# Editing a minibinder against a Trueperella carbohydrate-binding protein

A lone tryptophan stood out among the loops of this site on a carbohydrate-binding protein from Trueperella. The rest of the site was helical, mixing valines and isoleucines with charged and polar side chains.

Target sequence: MDVAELSDSELAQLANAVRVEQDRRQNEALVEKQIIEAVKKIQLEDGTRPRPARPYVQPVGAHDAYTRGDTVVWDGGLWESQLAVNVWPPQSVAGAWERIGVAPTNEPDGEREGAPEWVPGLAMVAGDLVSYQGSVYRVVQAHTAQVGWAPPAVPALFSKI

Starting binder, 63 residues: SLEEMLKMVKEFKKETNKPHYKELFSLLEKQLEESISGSSPNAPSPSFLIKSIQPILIAYSRR

Backbone model:
Amino acid sequence: MDVAELSDSELAQLANAVRVEQDRRQNEALVEKQIIEAVKKIQLEDGTRPRPARPYVQPVGAHDAYTRGDTVVWDGGLWESQLAVNVWPPQSVAGAWERIGVAPTNEPDGEREGAPEWVPGLAMVAGDLVSYQGSVYRVVQAHTAQVGWAPPAVPALFSKI
Amino acid sequence: SLEEMLKMVKEFKKETNKPHYKELFSLLEKQLEESISGSSPNAPSPSFLIKSIQPILIAYSRR
């Protein structure tokens, strides 16, 4: 489409069509948010759902992303997604997840493979195994875990196995 | 169809005595009615509503 060749009337019609489509897209996003919030209220009212939270698993795309209100186990806590579509590990992006409690005593159906979950403040020695985001890492150098030094961010300190 | 989904939403809304389910179904009812009536040029598309709402109705009907 060559915009410079449009008549004034055609240009006005195109501009209006673009505005209508932009408004429709914004409204779809709002409606999706309202539906998710309504579903979240149902989940909070249920309060005692027997479904245990599962450990965080790094999404590979929109089809396995978390949605607002989804919960994961991370760093000994139960975390709730604050984004409509969420692909971030807890604590990696401010405001993406909110800690809402201590991880439940019931494990998800899959059990951990014995490696303790990485948490800030964890003292580690070379050769230790830790789990993080559904993966297991071997500690390369002795150190104490710090926020910002999670295994994916510091390959000098961890080797993924 | 949207009209079949609207009929289901109205039935489920009448059936439930849980206030947050009534709130959810009221929201769904409003969006379906606006799409069917064509009253708003910025109404969500039928395909968006089917994708967003149909799984909820299927899950609820299996309760």

The binder's second helix lay along the target from V31 to E45, while the following loop and third helix met the target around E28. Each round edited the incumbent, the best design so far. All structures and outcomes were inferred from computed models, and none was measured.

## Round 1: F48H

F48, in the binder's third helix, rested against target E28, V31 and E32. The F48H variant was predicted to lose affinity and could not be placed reliably. The smaller, more polar histidine probably covered the valine and the glutamates' carbon stems less well.

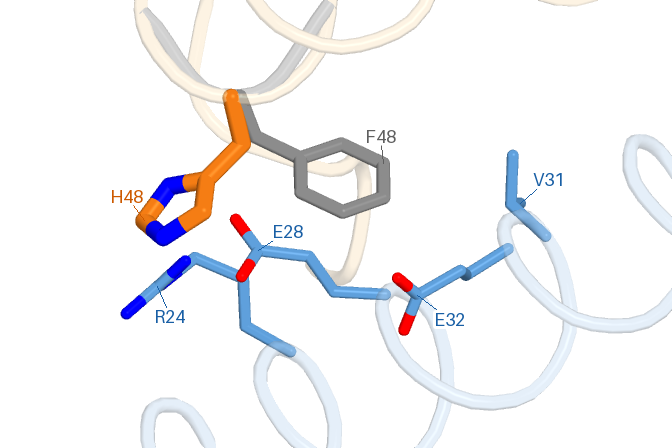
F48H overlaid on the incumbent's pose, with the old side chain gray, the new one orange and target R24, E28, V31 and E32 blue. These views use one predicted model apiece and draw its polar contacts as dashes; only those that persist from model to model count as bonds in the text.

## Round 2: P44M

P44, in the binder's loop, touched target E28. Relative to the incumbent, P44M seemed to disfavor complex formation in the model. No dependable pose emerged, but proline restricts the backbone, and a flexible methionine may have let the loop lose its shape.

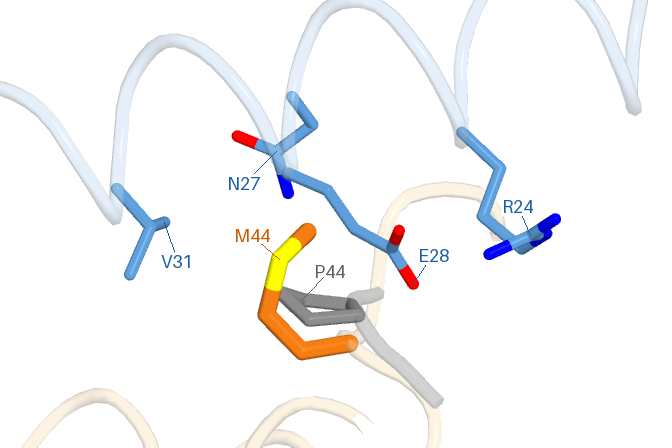
P44M overlaid on the incumbent's pose near target R24, N27, E28 and V31.

## Round 3: L27D + P44L

The binder was altered at L27, which lay against target Q34 and I35, and at P44, beside target E28. Its predicted grip was loosened, and its position became uncertain. A charge near the isoleucine or the loss of proline could each have been responsible.

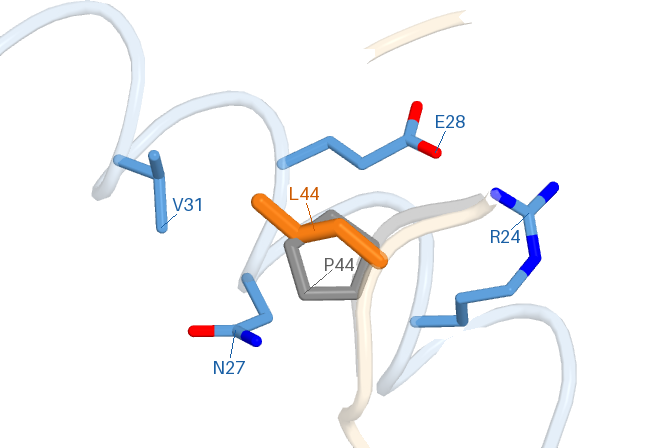
P44L overlaid on the incumbent's pose near target R24, N27, E28 and V31.

## Round 4: K18H + L27Q

Binder K18, in a loop, only grazed target D46, while L27 covered target Q34 and I35. The K18H + L27Q variant lost predicted affinity. Its contacts were unresolved, though reduced nonpolar cover and weaker attraction to the aspartate were both plausible costs.

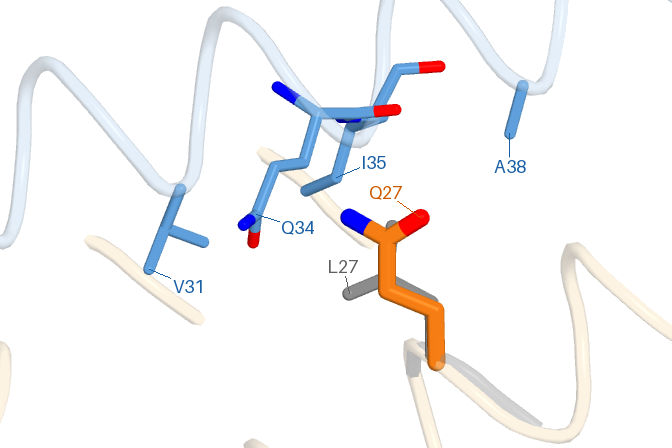
L27Q overlaid on the incumbent's pose near target V31, Q34, I35 and A38.

## Round 5: Y21F + L27D

In the binder's second helix, Y21 leaned on target I42, and L27 on target Q34 and I35. Compared with the incumbent, Y21F + L27D was predicted to disfavor complex formation, with no clear pose. Aspartate may have suited the nonpolar contact poorly, but its effect could not be separated from removing the tyrosine hydroxyl.

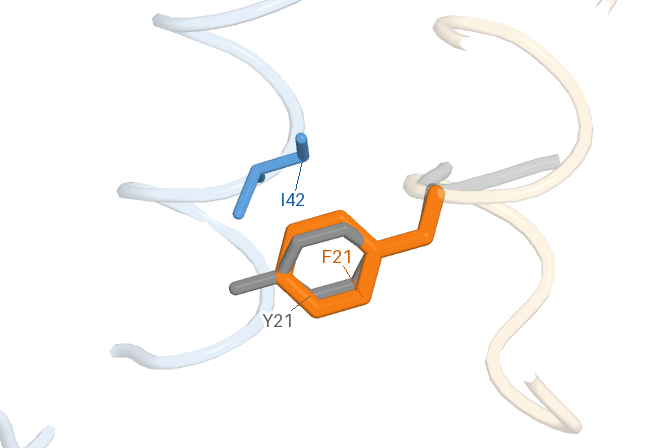
Y21F overlaid on the incumbent's pose beside target I42.

## Round 6: H20L + L28K

These edits replaced binder H20, which touched target K41, I42 and E45, and binder L28, which touched target I35. The modelled grip was greatly loosened. No trustworthy pose showed why; one possibility was the cost of bringing a charged lysine against the isoleucine.

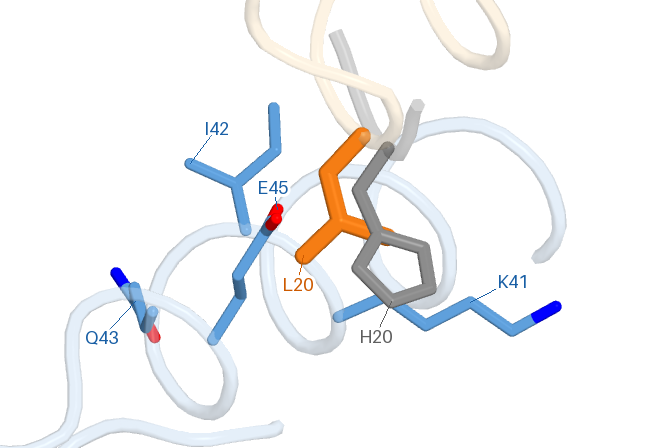
H20L overlaid on the incumbent's pose near target K41, I42, Q43 and E45.

## Round 7: L24Q + L27M

Binder L24 nestled among target A38, V39 and I42, with L27 a turn away on target Q34 and I35. The L24Q + L27M variant suffered a large loss of predicted affinity and had no settled pose. Glutamine's amide would probably lack partners in that nonpolar patch, although methionine may also have contributed.

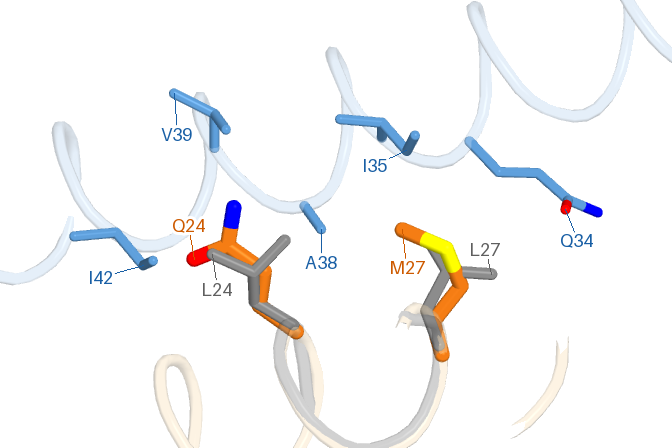
L24Q + L27M overlaid on the incumbent's pose near target Q34, I35, A38, V39 and I42.

## Round 8: Y21F + L27E

Binder Y21 met target I42, and binder L27 met target Q34 and I35. Against the incumbent, Y21F + L27E seemed to strongly disfavor the modelled complex, whose arrangement was left unclear. As in round 5, an acid in place of leucine was a plausible cause, and a longer one brought no rescue.

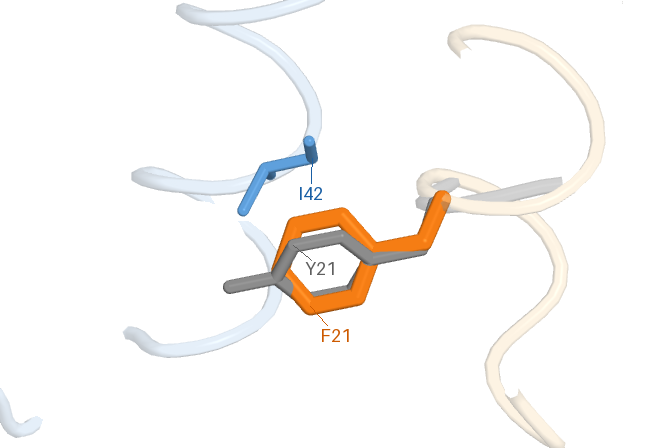
Y21F overlaid on the incumbent's pose next to target I42.

## Round 9: Q31K + I53V

The binder was altered at Q31, which rested on target V31, and I53, which just brushed target I35. Its predicted grip stayed about the same, and the edits were not kept. K31 still touched the valine, probably through its carbon stem, while V53 made no lasting contact. Binder P44 also slipped off target E28.

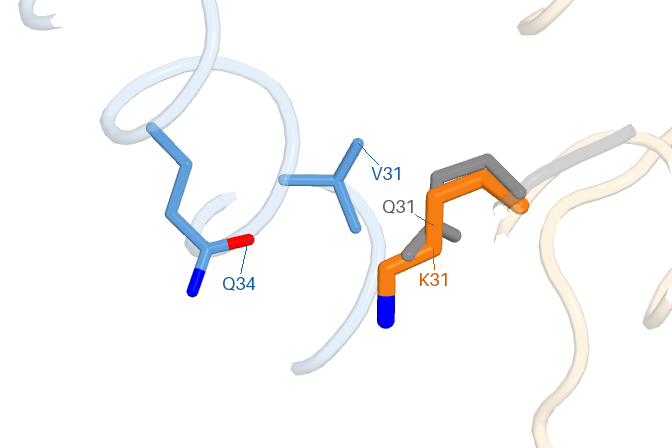
Q31K beside target V31 and Q34.

## Round 10: F48L

The ring of binder F48 spanned target E28, V31 and E32. The F48L variant was computed to lose affinity and lacked a reliable pose. With histidine also falling short, the position seemed to need a side chain both broad and nonpolar.

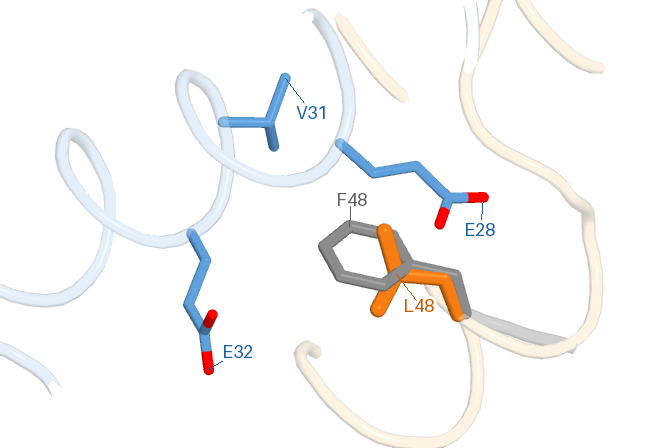
F48L overlaid on the incumbent's pose near target E28, V31 and E32.

## Round 11: K18R + L28K

Binder K18 skimmed target D46, and binder L28 sat against target I35. Relative to the incumbent, K18R + L28K was predicted to disfavor complex formation sharply. New contacts could not be assigned. Since arginine preserved the charge at a marginal contact, suspicion fell on L28K, shared with round 6.

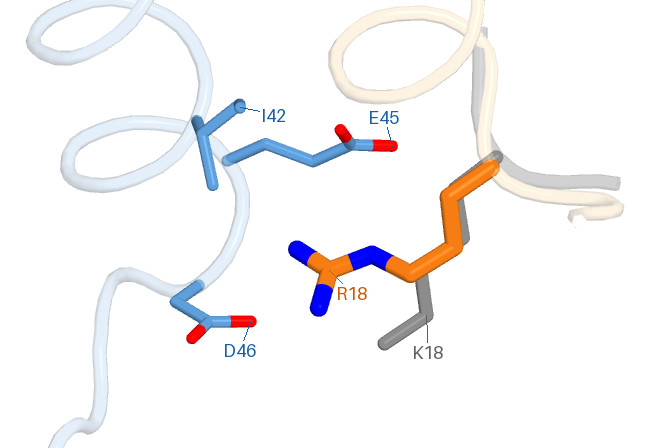
K18R overlaid on the incumbent's pose near target I42, E45 and D46.

## Round 12: P44Y

Tyrosine replaced binder P44, next to target E28. The computed grip was loosened severely, leaving no convincing pose. All three larger, more flexible replacements had now fared worse, suggesting that the loop needed proline's compactness or rigidity.

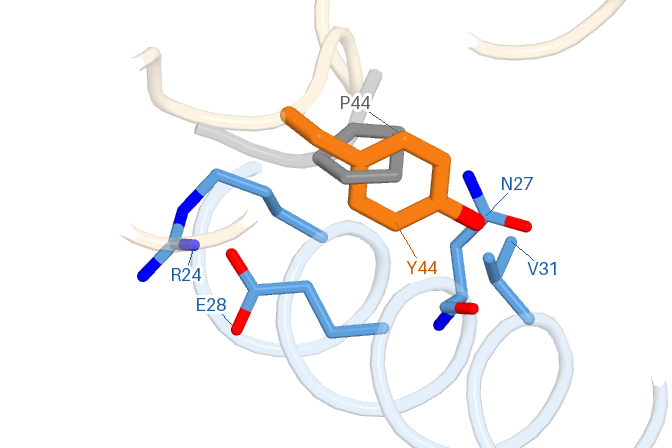
P44Y overlaid on the incumbent's pose near target R24, N27, E28 and V31.

## Round 13: E23D

Binder E23 formed a salt bridge with target K41. The E23D variant roughly kept its predicted affinity, and the starting design remained the incumbent. The shorter aspartate held no steady contact, so the bridge probably added little, as is common for exposed ion pairs.

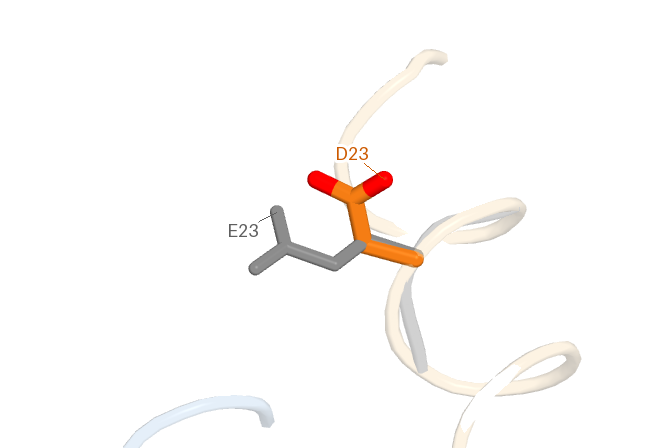
E23D with the old binder overlaid on the new pose and no target residue near enough to draw.

## Round 14: H20L

Binder H20 lay against target K41, I42 and E45. Relative to the incumbent, H20L seemed to favor complex formation in the model, and it was carried forward. Leucine touched the same residues, presumably matching the isoleucine and the neighboring carbon stems better. This also pointed to L28K as the liability in round 6.

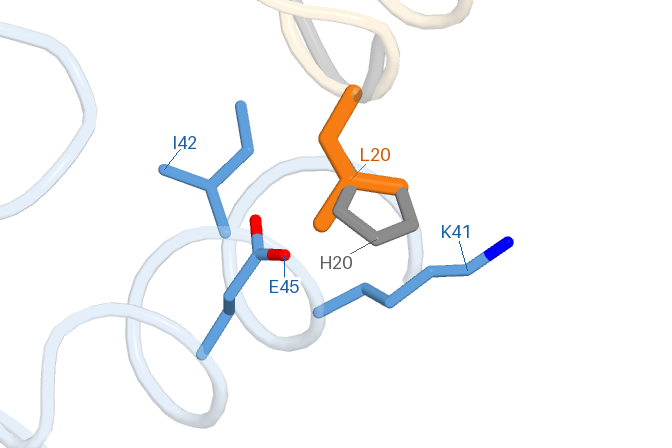
H20L near target K41, I42 and E45, with the old binder overlaid on the new pose.

## Round 15: E34A + S52T

The binder was altered at E34, which had no stable target contact, and S52, which lightly touched target I35 and V85. Its predicted grip was greatly tightened, and both edits joined the incumbent.

T52 settled on target I35. Binder Y21 gained a hydrogen bond to target H63, and binder K51 and A59 reached target L83 and V87, respectively. Binder P44 left target E28, and binder P55 left target V85. Threonine's extra methyl may have filled a gap, and alanine may have steadied the second helix, but neither was tested alone.

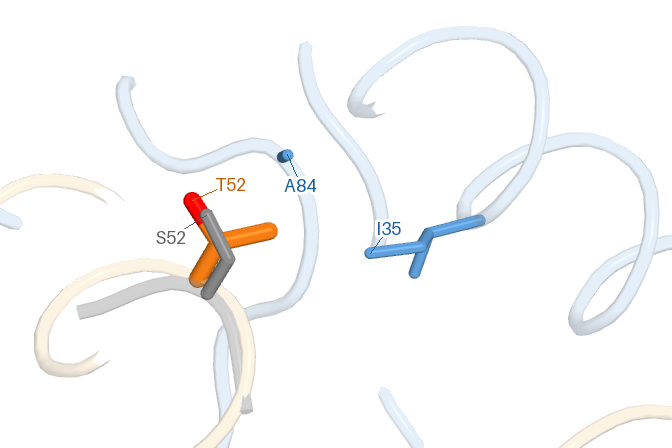
S52T beside target I35 and A84.

## Round 16: Y21E + L28Q

Binder Y21 now touched target I42 and A62 and hydrogen-bonded to the target's H63 side chain and A62 and H63 backbone. Binder L28 rested on target I35. The Y21E + L28Q variant showed a large gain in predicted affinity and became the incumbent.

E21 merely grazed target I42, and Q28 had no persistent contact, so local contacts did not explain the gain. Elsewhere, binder Y60 met target G61 and hydrogen-bonded to the backbone of target A62. Binder P55 regained target V85, while binder A59 left target V87. Removing the bulky tyrosine may have made room for the third helix against these loops, though the edits' contributions were not separated.

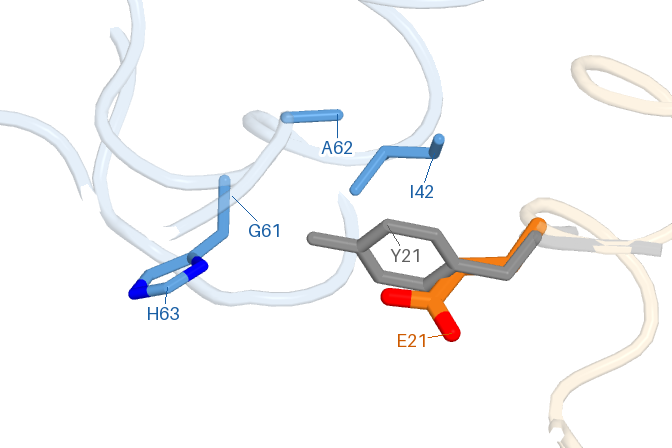
Y21E near target I42, G61, A62 and H63.

## The final design and what the target wanted

The best design carried H20L + Y21E + L28Q + E34A + S52T. It was predicted to bind far better than the start, with a confidently modelled interface.

Final sequence: SLEEMLKMVKEFKKETNKPLEKELFSLQEKQLEASISGSSPNAPSPSFLIKTIQPILIAYSRR

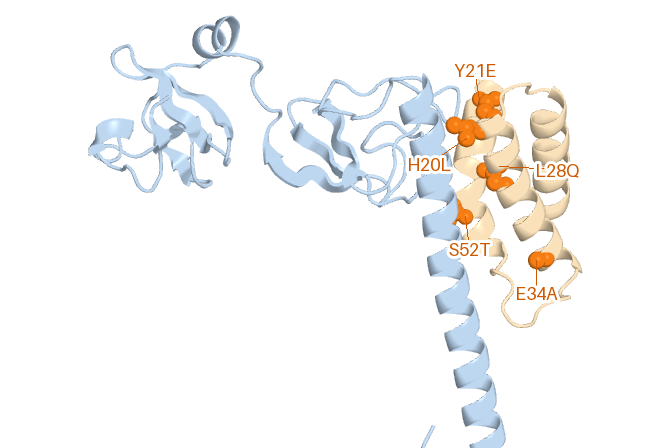
The final complex, with the target pale blue, the binder pale orange and side chains that differ from the start as orange spheres.

Along the target's helical stretch from V31 to I42, the predictions favored nonpolar cover: leucines at binder positions 20, 24 and 27, and phenylalanine at 48. In the binder's loop they favored proline at 44, with N42 and S45 hydrogen-bonding to target N27 and E28. The salt bridge from binder E23 appeared dispensable.

The favored design also laid its third helix across the target's loops. Binder P55, I56, I58 and A59 supplied nonpolar contacts, with I58 on target W88, while binder Y60, R62 and R63 hydrogen-bonded to the target backbone. These positions were never edited, so their roles rested on the modelled structure alone. A34 with T52, and E21 with Q28, were favored as pairs in the binder.

The predictions argued against histidine or leucine at binder position 48 and bulky residues at 44. On the weaker evidence of paired edits, they also discouraged glutamine at 24, acidic or polar residues at 27, and lysine at 28, where neutral glutamine was accommodated.